The target is an ankyrin repeat domain-containing protein from Actinomycetes, possibly a single domain of it.

Target sequence: MATPEKAMRPGTAAKRGTLNDLRKAVEDYPEVNWRSFLFWAIGNADPTSRVEIVNWMLDHGVDAAQTTHHGNLNALHVLFNQREHDYSMEAKVLLRLLEGGADINLKAQKWGGVPLLTLNNNLNIKDHDLKPFYDVIFSWPGIDWEAGAGKAFGKPVTLRQVVNLAENRRPEMCRRMHEYLDNGPSQRPDLL

The site combines helices and loops. On the target, R9, K15 and R16 supply positive charge, while F37, F39, W40, L73 and V78 offer a nonpolar surface. Further along lie target loop residues T68 to G71 and K110 to G112, with N81, T118 and N121 in helices.

Starting binder: MTLEELIKEAKELADKSNSYWYMYVEILVDPKDSGDVSSEDSKEELEEELEKIIEEMKEAMKQ

Co-folded model of the target and the binder:
Amino acid sequence: MATPEKAMRPGTAAKRGTLNDLRKAVEDYPEVNWRSFLFWAIGNADPTSRVEIVNWMLDHGVDAAQTTHHGNLNALHVLFNQREHDYSMEAKVLLRLLEGGADINLKAQKWGGVPLLTLNNNLNIKDHDLKPFYDVIFSWPGIDWEAGAGKAFGKPVTLRQVVNLAENRRPEMCRRMHEYLDNGPSQRPDLL
Amino acid sequence: MTLEELIKEAKELADKSNSYWYMYVEILVDPKDSGDVSSEDSKEELEEELEKIIEEMKEAMKQ
């Protein structure tokens, strides 16, 4: 006979568990609004579990376009703020979030910029690893490169200017931005 | 410290730190801010995580 242990709660499962942990938690705690934990799932420390859980949530109708109650953050801010990734598997999740209405131009309330500023400023992420994310991002129409991105040398700057200033650290992002500005969104490879 | 006190301290530290910690804390506390999650849902996870990140932010501020 198994020892009766308290089942992992839905929030904990989303943040630290596996998809199987989350499915059991949802069953064991039917009163908990597990849909409120999308952002915790995107923040799961294990990229494999992150991808499986987020895909499961999206399959079950969780709103990809939701924003935080404070701070005006969306799923793209959260994803781009993570320090560890499986870029190839997560690129499909990124596309699903965009197709589901997560606004790539949503400006955070504080420190604040659009999700691409979050990605640019994440020093744990190396430019040369980002190809699968870039393939999705730069295929997406309507990126607002003139979005406000804070200040440099006491003067307001735009996202475009920030990416240009970061060229030594992120030459591929900078190159793809210029291609986008000249020619519009690129064609996206098959993410299967 | 109470959960409310931990949230207050984490938000204050994150505001002084950087955009990474600001967004991390905002996402971490968002279910409580919404009222969509009861005070008991994931309370232990939230308290444990807040204590951890408060220590991390304080360490990063020591130069």
């Amino acid at each position: 006979m198994a020892t009766p242990e308290k089942a992992m709660r839905p929030g904990t499962a989303a943040k630290r568990g596996t998809l199987n942990d989350l499915r059991k938690a949802v069953e064991d705690y039917p009163e908990v609004n597990w849909r409120s934990f999308l952002f915790w799932a995107i923040g799961n420390a294990d990229p494999t579990s992150r991808v499986e859980i987020v895909n499961w949530m999206l399959d079950h109708g969780v709103d990809a376009a939701q924003t935080t109650h404070h701070g005006n953050l969306n799923a793209l801010h959260v994803l781009f703020n993570q320090r560890e990734h499986d870029y190839s598997m997560e690129a499909k999740v990124l596309l699903r979030l965009l197709e589901g209405g997560a606004d790539i131009n949503l400006k955070a309330q504080k420190w604040g910029g659009v999700p691409l500023l979050t990605l640019n400023n994440n020093l744990n992420i190396k430019d040369h690893d980002l190809k699968p994310f870039y393939d999705v991002i730069f295929s997406w129409p309507g990126i607002d490169w003139e979005a406000g991105a804070g200040k440099a040398f006491g003067k307001p700057v735009t996202l475009r200017q920030v990416v240009n200033l970061a060229e030594n650290r992120r030459p591929e992002m900078c190159r793809r931005m210029h291609e986008y500005l000249d020619n519009g969104p690129s064609q996206r490879p098959d993410l299967l | 410290m109470t959960l409310e006190e931990l949230i207050k301290e984490a938000k204050e530290l994150a505001d002084k730190s950087n955009s990474y910690w600001y967004m991390y804390v905002e996402i971490l506390v968002d279910p409580k801010d919404s009222g969509d999650v009861s005070s008991e849902d994931s309370k232990e996870e939230l308290e444990e995580e807040l204590e951890k990140i408060i220590e991390e932010m304080k360490e990063a501020m020591k130069q």

This 63-residue minibinder meets the site mainly through helices 2 and 3. All structures are models, and whether a replacement strengthens, weakens or maintains binding is computed, not measured. Each mutant is made from and compared with the reference, the best design so far.

## Mutant 1: I27→V + P31→F

In binder helix 2, I27 rests against target F39, L73 and V78, with a backbone hydrogen bond to W40. Binder P31 touches target F37 and W40. With I27→V + P31→F, the predicted association seems to improve, and this mutant becomes the reference.

The binder shifts. V27 keeps only target F39, F31 reaches S36 as well as F37 and W40, and binder E26 gains hydrogen bonds to target T68 and G71. The smaller valine or the added ring may let the helix settle better; their effects are not separated.

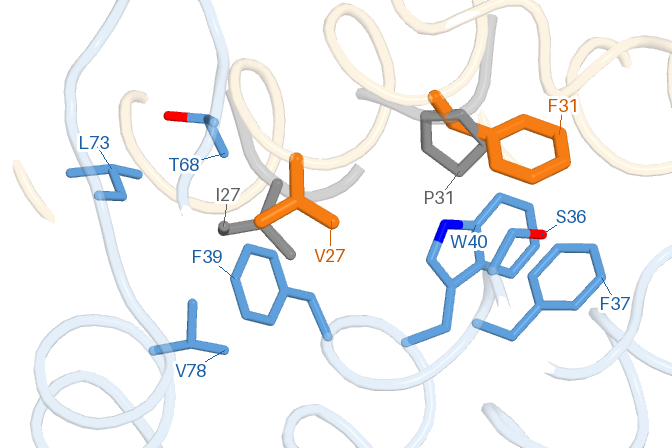
I27→V + P31→F near target F37, F39 and W40, with old side chains gray, new ones orange and target residues blue. The close-ups each come from a single predicted structure, whose polar contacts are dashed; the description keeps to bonds found in a majority of the models.

## Mutant 2: L46→F + E49→L

In helix 3, binder L46 only grazes target W40, while E49 contacts K15 and W40 and forms a salt bridge with R16. Carrying L46→F + E49→L, the binder is predicted to bind less readily. The reference stays.

The pose moves, and neither new residue holds a steady contact. Losing the acid opposite R16 is a plausible cause, though the bulkier F46 may contribute.

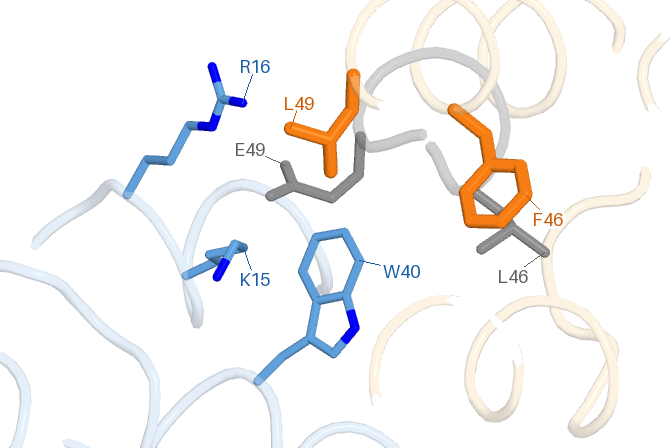
L46→F + E49→L with target K15, R16 and W40.

## Mutant 3: E26→I

Binder E26, in helix 2, hydrogen-bonds to target T68 and the G71 backbone and lies against L73. The model's verdict on E26→I is essentially unaltered binding, so the reference keeps E26.

I26 cannot form those side-chain hydrogen bonds but still touches target T68 and L73. Nonpolar contact may compensate for them.

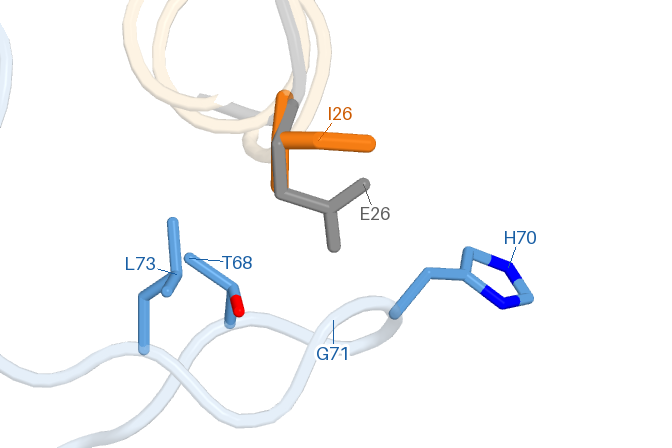
E26→I beside target T68, G71 and L73.

## Mutant 4: E48→Y

Binder E48, in helix 3, makes a salt bridge with target R9. Computationally, the binder carrying E48→Y compares unfavorably with the reference and is dropped.

Y48 merely brushes target R16. The ring apparently finds no packing to make up for the lost charge pair.

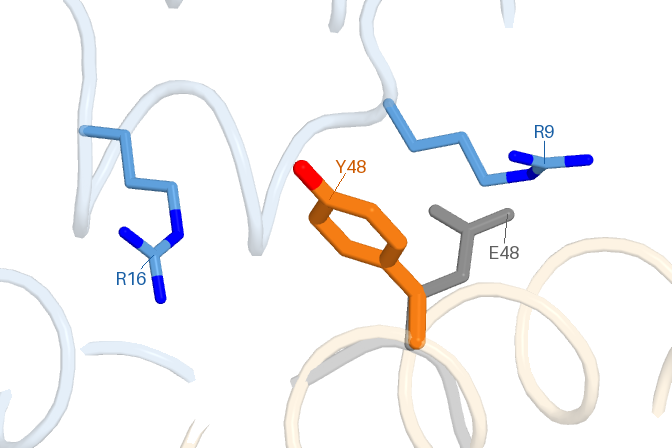
E48→Y with target R9 and R16.

## Mutant 5: E26→I + F31→P

Binder E26 bonds to the target loop at T68 and G71, and F31 covers S36, F37 and W40. With E26→I + F31→P, the modelled association seems to hold. The reference is unchanged.

I26 again touches target T68 and L73, and P31 keeps F37 and W40. Since E26→I alone is also neutral, the ring at 31 looks dispensable in this setting. That hints that V27 matters more in mutant 1.

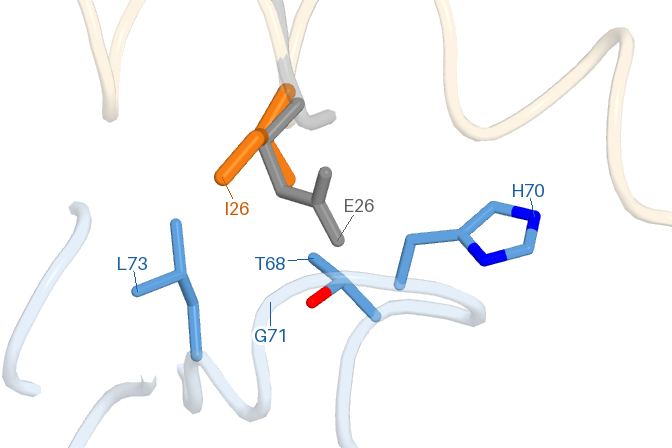
E26→I near target T68, H70, G71 and L73.

## Mutant 6: Y22→I + L28→K

In helix 2, binder Y22 leans on target K110 and W111, and L28 on W40. Given Y22→I + L28→K, the binder is expected to bind far less readily and is discarded.

The model cannot place it with confidence, so there are no new contacts to read. Removing an aromatic partner from one tryptophan and putting a charge by the other could each be costly.

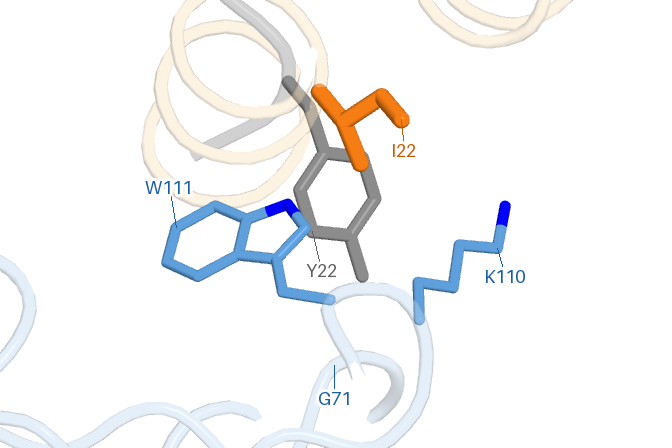
Y22→I with target G71, K110 and W111.

## Mutant 7: S19→D + E45→M

Binder S19, in helix 2, touches target W111. E45, in helix 3, lies against target R9 and G11 and hydrogen-bonds to the G11 and T12 backbone and the T12 side chain. For S19→D + E45→M, the model gives severely impaired binding, and the reference stands.

The binder shifts, with D19 still on target W111 and M45 against T12, R16 and W40. A carboxylate suits the backbone amides at the start of a helix, and methionine probably cannot fill that role. The new charge at 19 may also hurt.

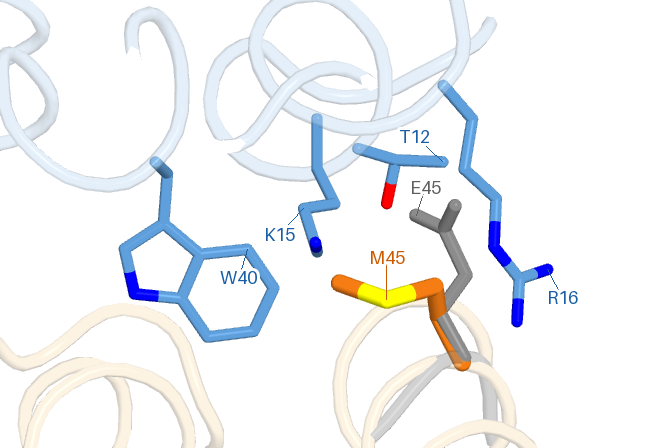
E45→M near target T12, R16 and W40, with the old binder laid onto the new pose.

## Mutant 8: Y20→F + D30→S

In helix 2, binder Y20 contacts target N81 and R83, with a backbone hydrogen bond to N81. D30 touches target T68 and hydrogen-bonds to both the backbone and side chain of H69. In the computation, Y20→F + D30→S binds less well than the reference and is set aside.

F20 preserves the tyrosine's contacts, whereas S30 loses the bond to the H69 side chain. This points toward position 30, without isolating it.

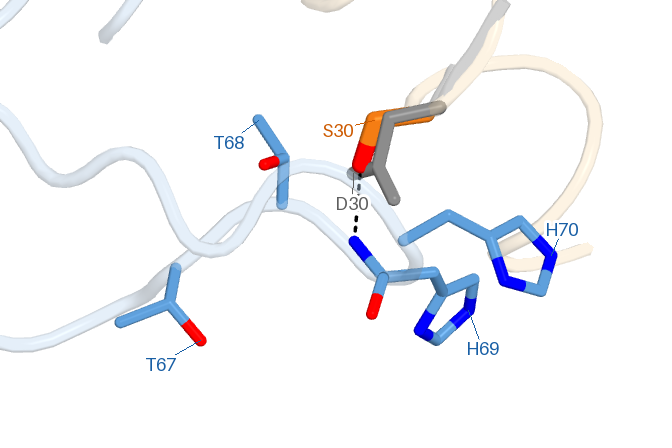
D30→S beside target T68, H69 and H70.

## Mutant 9: Y20→W + S42→M

Binder Y20 sits against target N81 and R83, while S42, in helix 3, scarcely reaches V32. With Y20→W + S42→M, the predicted association seems to deteriorate, and neither replacement is kept.

W20 retains both neighbors but loses the backbone hydrogen bond to target N81. M42 adds contact with target V32 and F37. The extra bulk at either position may disturb the fit more than it helps.

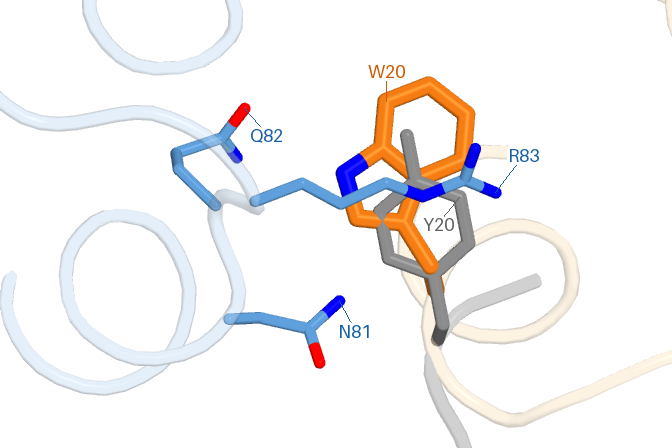
Y20→W with target N81, Q82 and R83.

## Mutant 10: L28→A + E45→A

Binder L28 rests on target W40, and E45 hydrogen-bonds to G11 and T12. Bearing L28→A + E45→A, the binder is computed to bind much less readily. The reference remains.

Both alanines make only marginal contact. Each position also features in an earlier steep decline, which suggests that both matter, although neither is changed alone.

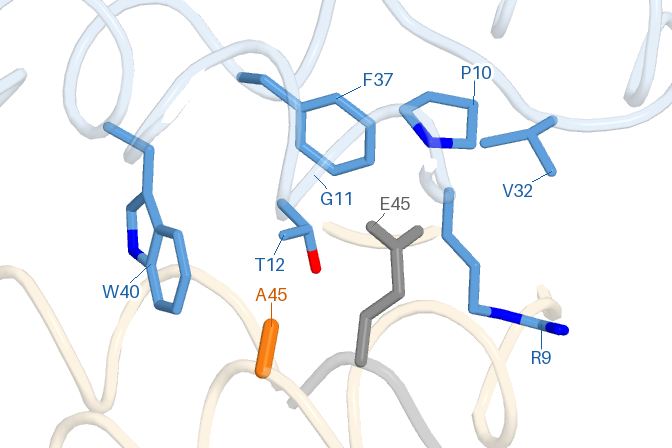
E45→A near target R9, G11, T12 and W40.

## Mutant 11: S19→Q

Binder S19 contacts only target W111. The model reports improved binding for S19→Q, and this mutant becomes the reference.

Q19 reaches target G112 and T118, hydrogen-bonding to the T118 backbone and to N121. The longer amide likely finds polar partners beyond the reach of serine. The gain comes even though binder E26 loses its hold on target T68.

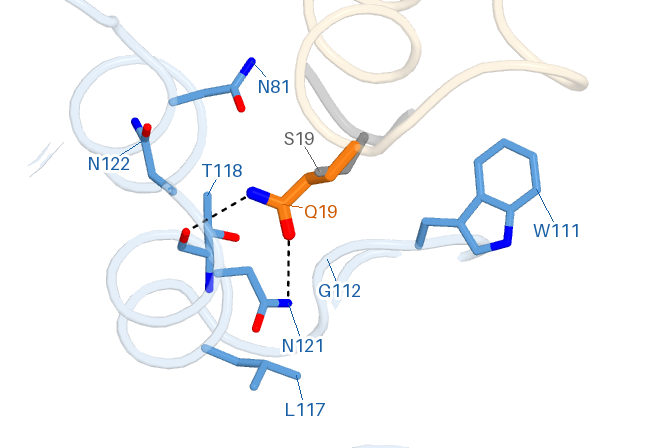
S19→Q among target W111, G112, T118 and N121.

## Mutant 12: D15→Q + Q19→S

Binder D15, in helix 1, forms a salt bridge with target K110, and Q19 bonds to T118 and N121. Computationally, the binder carrying D15→Q + Q19→S falls behind the reference, which is retained.

Q15 hardly meets target K110, and S19 returns to W111. Undoing the previous gain could be enough to explain the result.

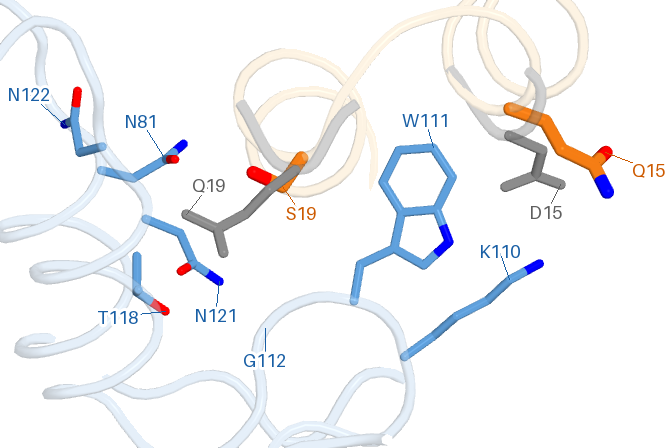
D15→Q + Q19→S with target K110, W111, T118 and N121.

## Mutant 13: D15→A

Binder D15 pairs with target K110. With D15→A, the predicted association seems to hold, and the reference keeps D15.

A15 loses the salt bridge and just skims target W111. The pair apparently adds little, perhaps because water competes for it. This supports position 19 as the main cause in mutant 12.

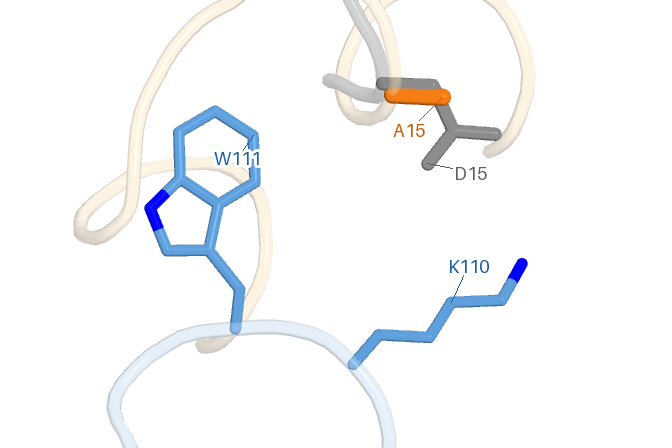
D15→A beside target K110 and W111.

## Mutant 14: V27→L + E49→D

Binder V27 now touches target F39 and V78, while E49 contacts K15 and W40 and pairs with R16. With V27→L + E49→D in place, the binder is predicted to bind far less readily and is not carried forward.

L27 keeps the same partners. D49 forms salt bridges with both target K15 and R16 but leaves W40, and binder Q19 loses its bond to target N121. Charge alone therefore seems insufficient: the shorter acid, the larger leucine, or both may strain the wider interface.

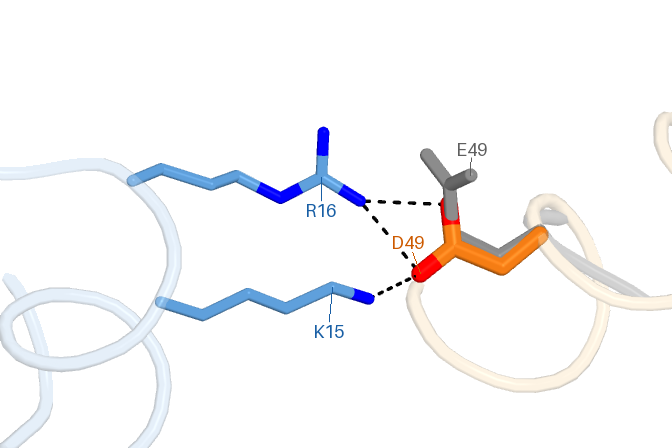
E49→D with target K15 and R16, with the old binder laid onto the new pose.

## Mutant 15: D36→G + K52→I

Binder D36, in a loop, hydrogen-bonds to target N33 and touches S36. K52, in helix 3, lies against target R16, bringing two positive charges together. Modelling of D36→G + K52→I indicates improved binding, making this the new reference.

G36 is almost clear of the target, I52 keeps contact with R16, and binder E26 regains its bond to target T68. Relief of charge repulsion is a likely reason, though a more flexible loop could also contribute.

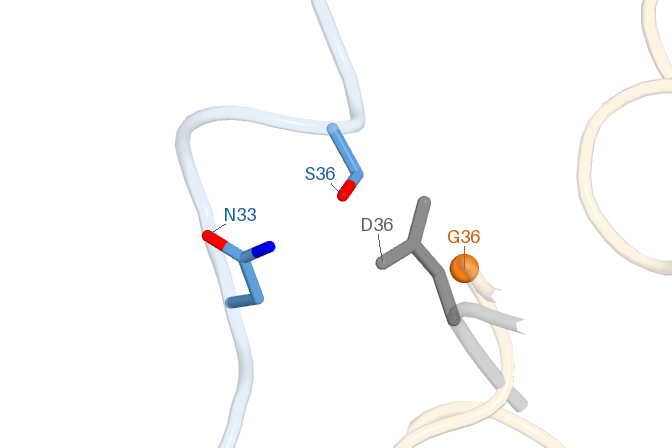
D36→G near target N33 and S36.

## Mutant 16: E49→R + I52→V

Binder E49 pairs with target R16 and touches W40, and I52 also rests on R16. In the computation, the binder carrying E49→R + I52→V fares far worse than the reference and is rejected.

No reliable pose emerges. An arginine facing target K15 and R16 probably turns attraction into repulsion, a more drastic change than trimming isoleucine to valine.

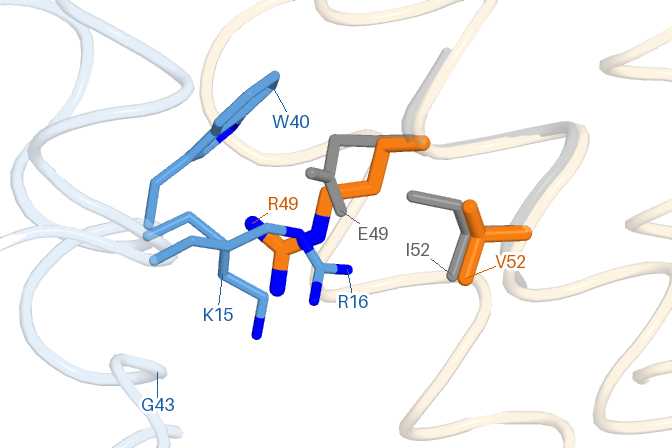
E49→R + I52→V near target K15, R16 and W40, with the mutant laid onto the earlier design's pose.

## What the target favors

The best design is mutant 15, carrying S19→Q + I27→V + P31→F + D36→G + K52→I. It is predicted to bind far better than the starting binder, with a confidently modelled interface.

Final binder: MTLEELIKEAKELADKSNQYWYMYVEVLVDFKDSGGVSSEDSKEELEEELEIIIEEMKEAMKQ

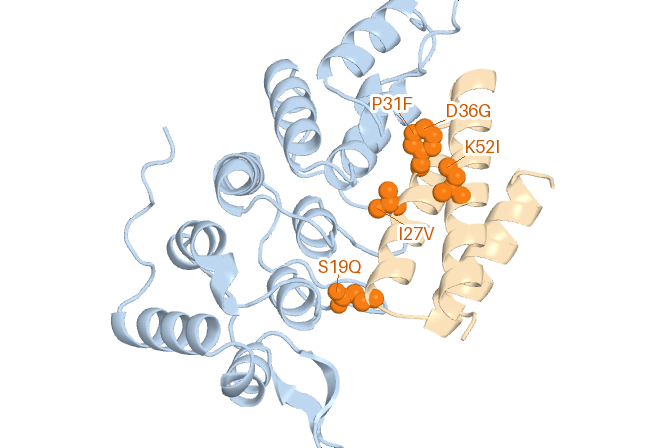
The final complex, with the target pale blue, the binder pale orange and side chains that differ from the start as orange spheres.

The predictions favor an acidic face on binder helix 3: E45 for target G11 and T12, E48 for R9, and E49 for R16, with an uncharged residue at 52. On helix 2, they favor glutamine at 19, reaching target T118 and N121, and compact nonpolar residues around F39 and W40, as in V27 and L28. Binder Y20, Y22 and D30 are worth retaining for target N81, W111 and H69, respectively. Only Q19 and E48 among these are supported by single replacements; the rest are inferred from pairs.

Binder positions 15, 26 and 31 appear more tolerant. The predictions argue against positive charge opposite target R16, against trading the helix 3 glutamates for nonpolar or shorter side chains, and against shrinking or charging the leucine beside target W40.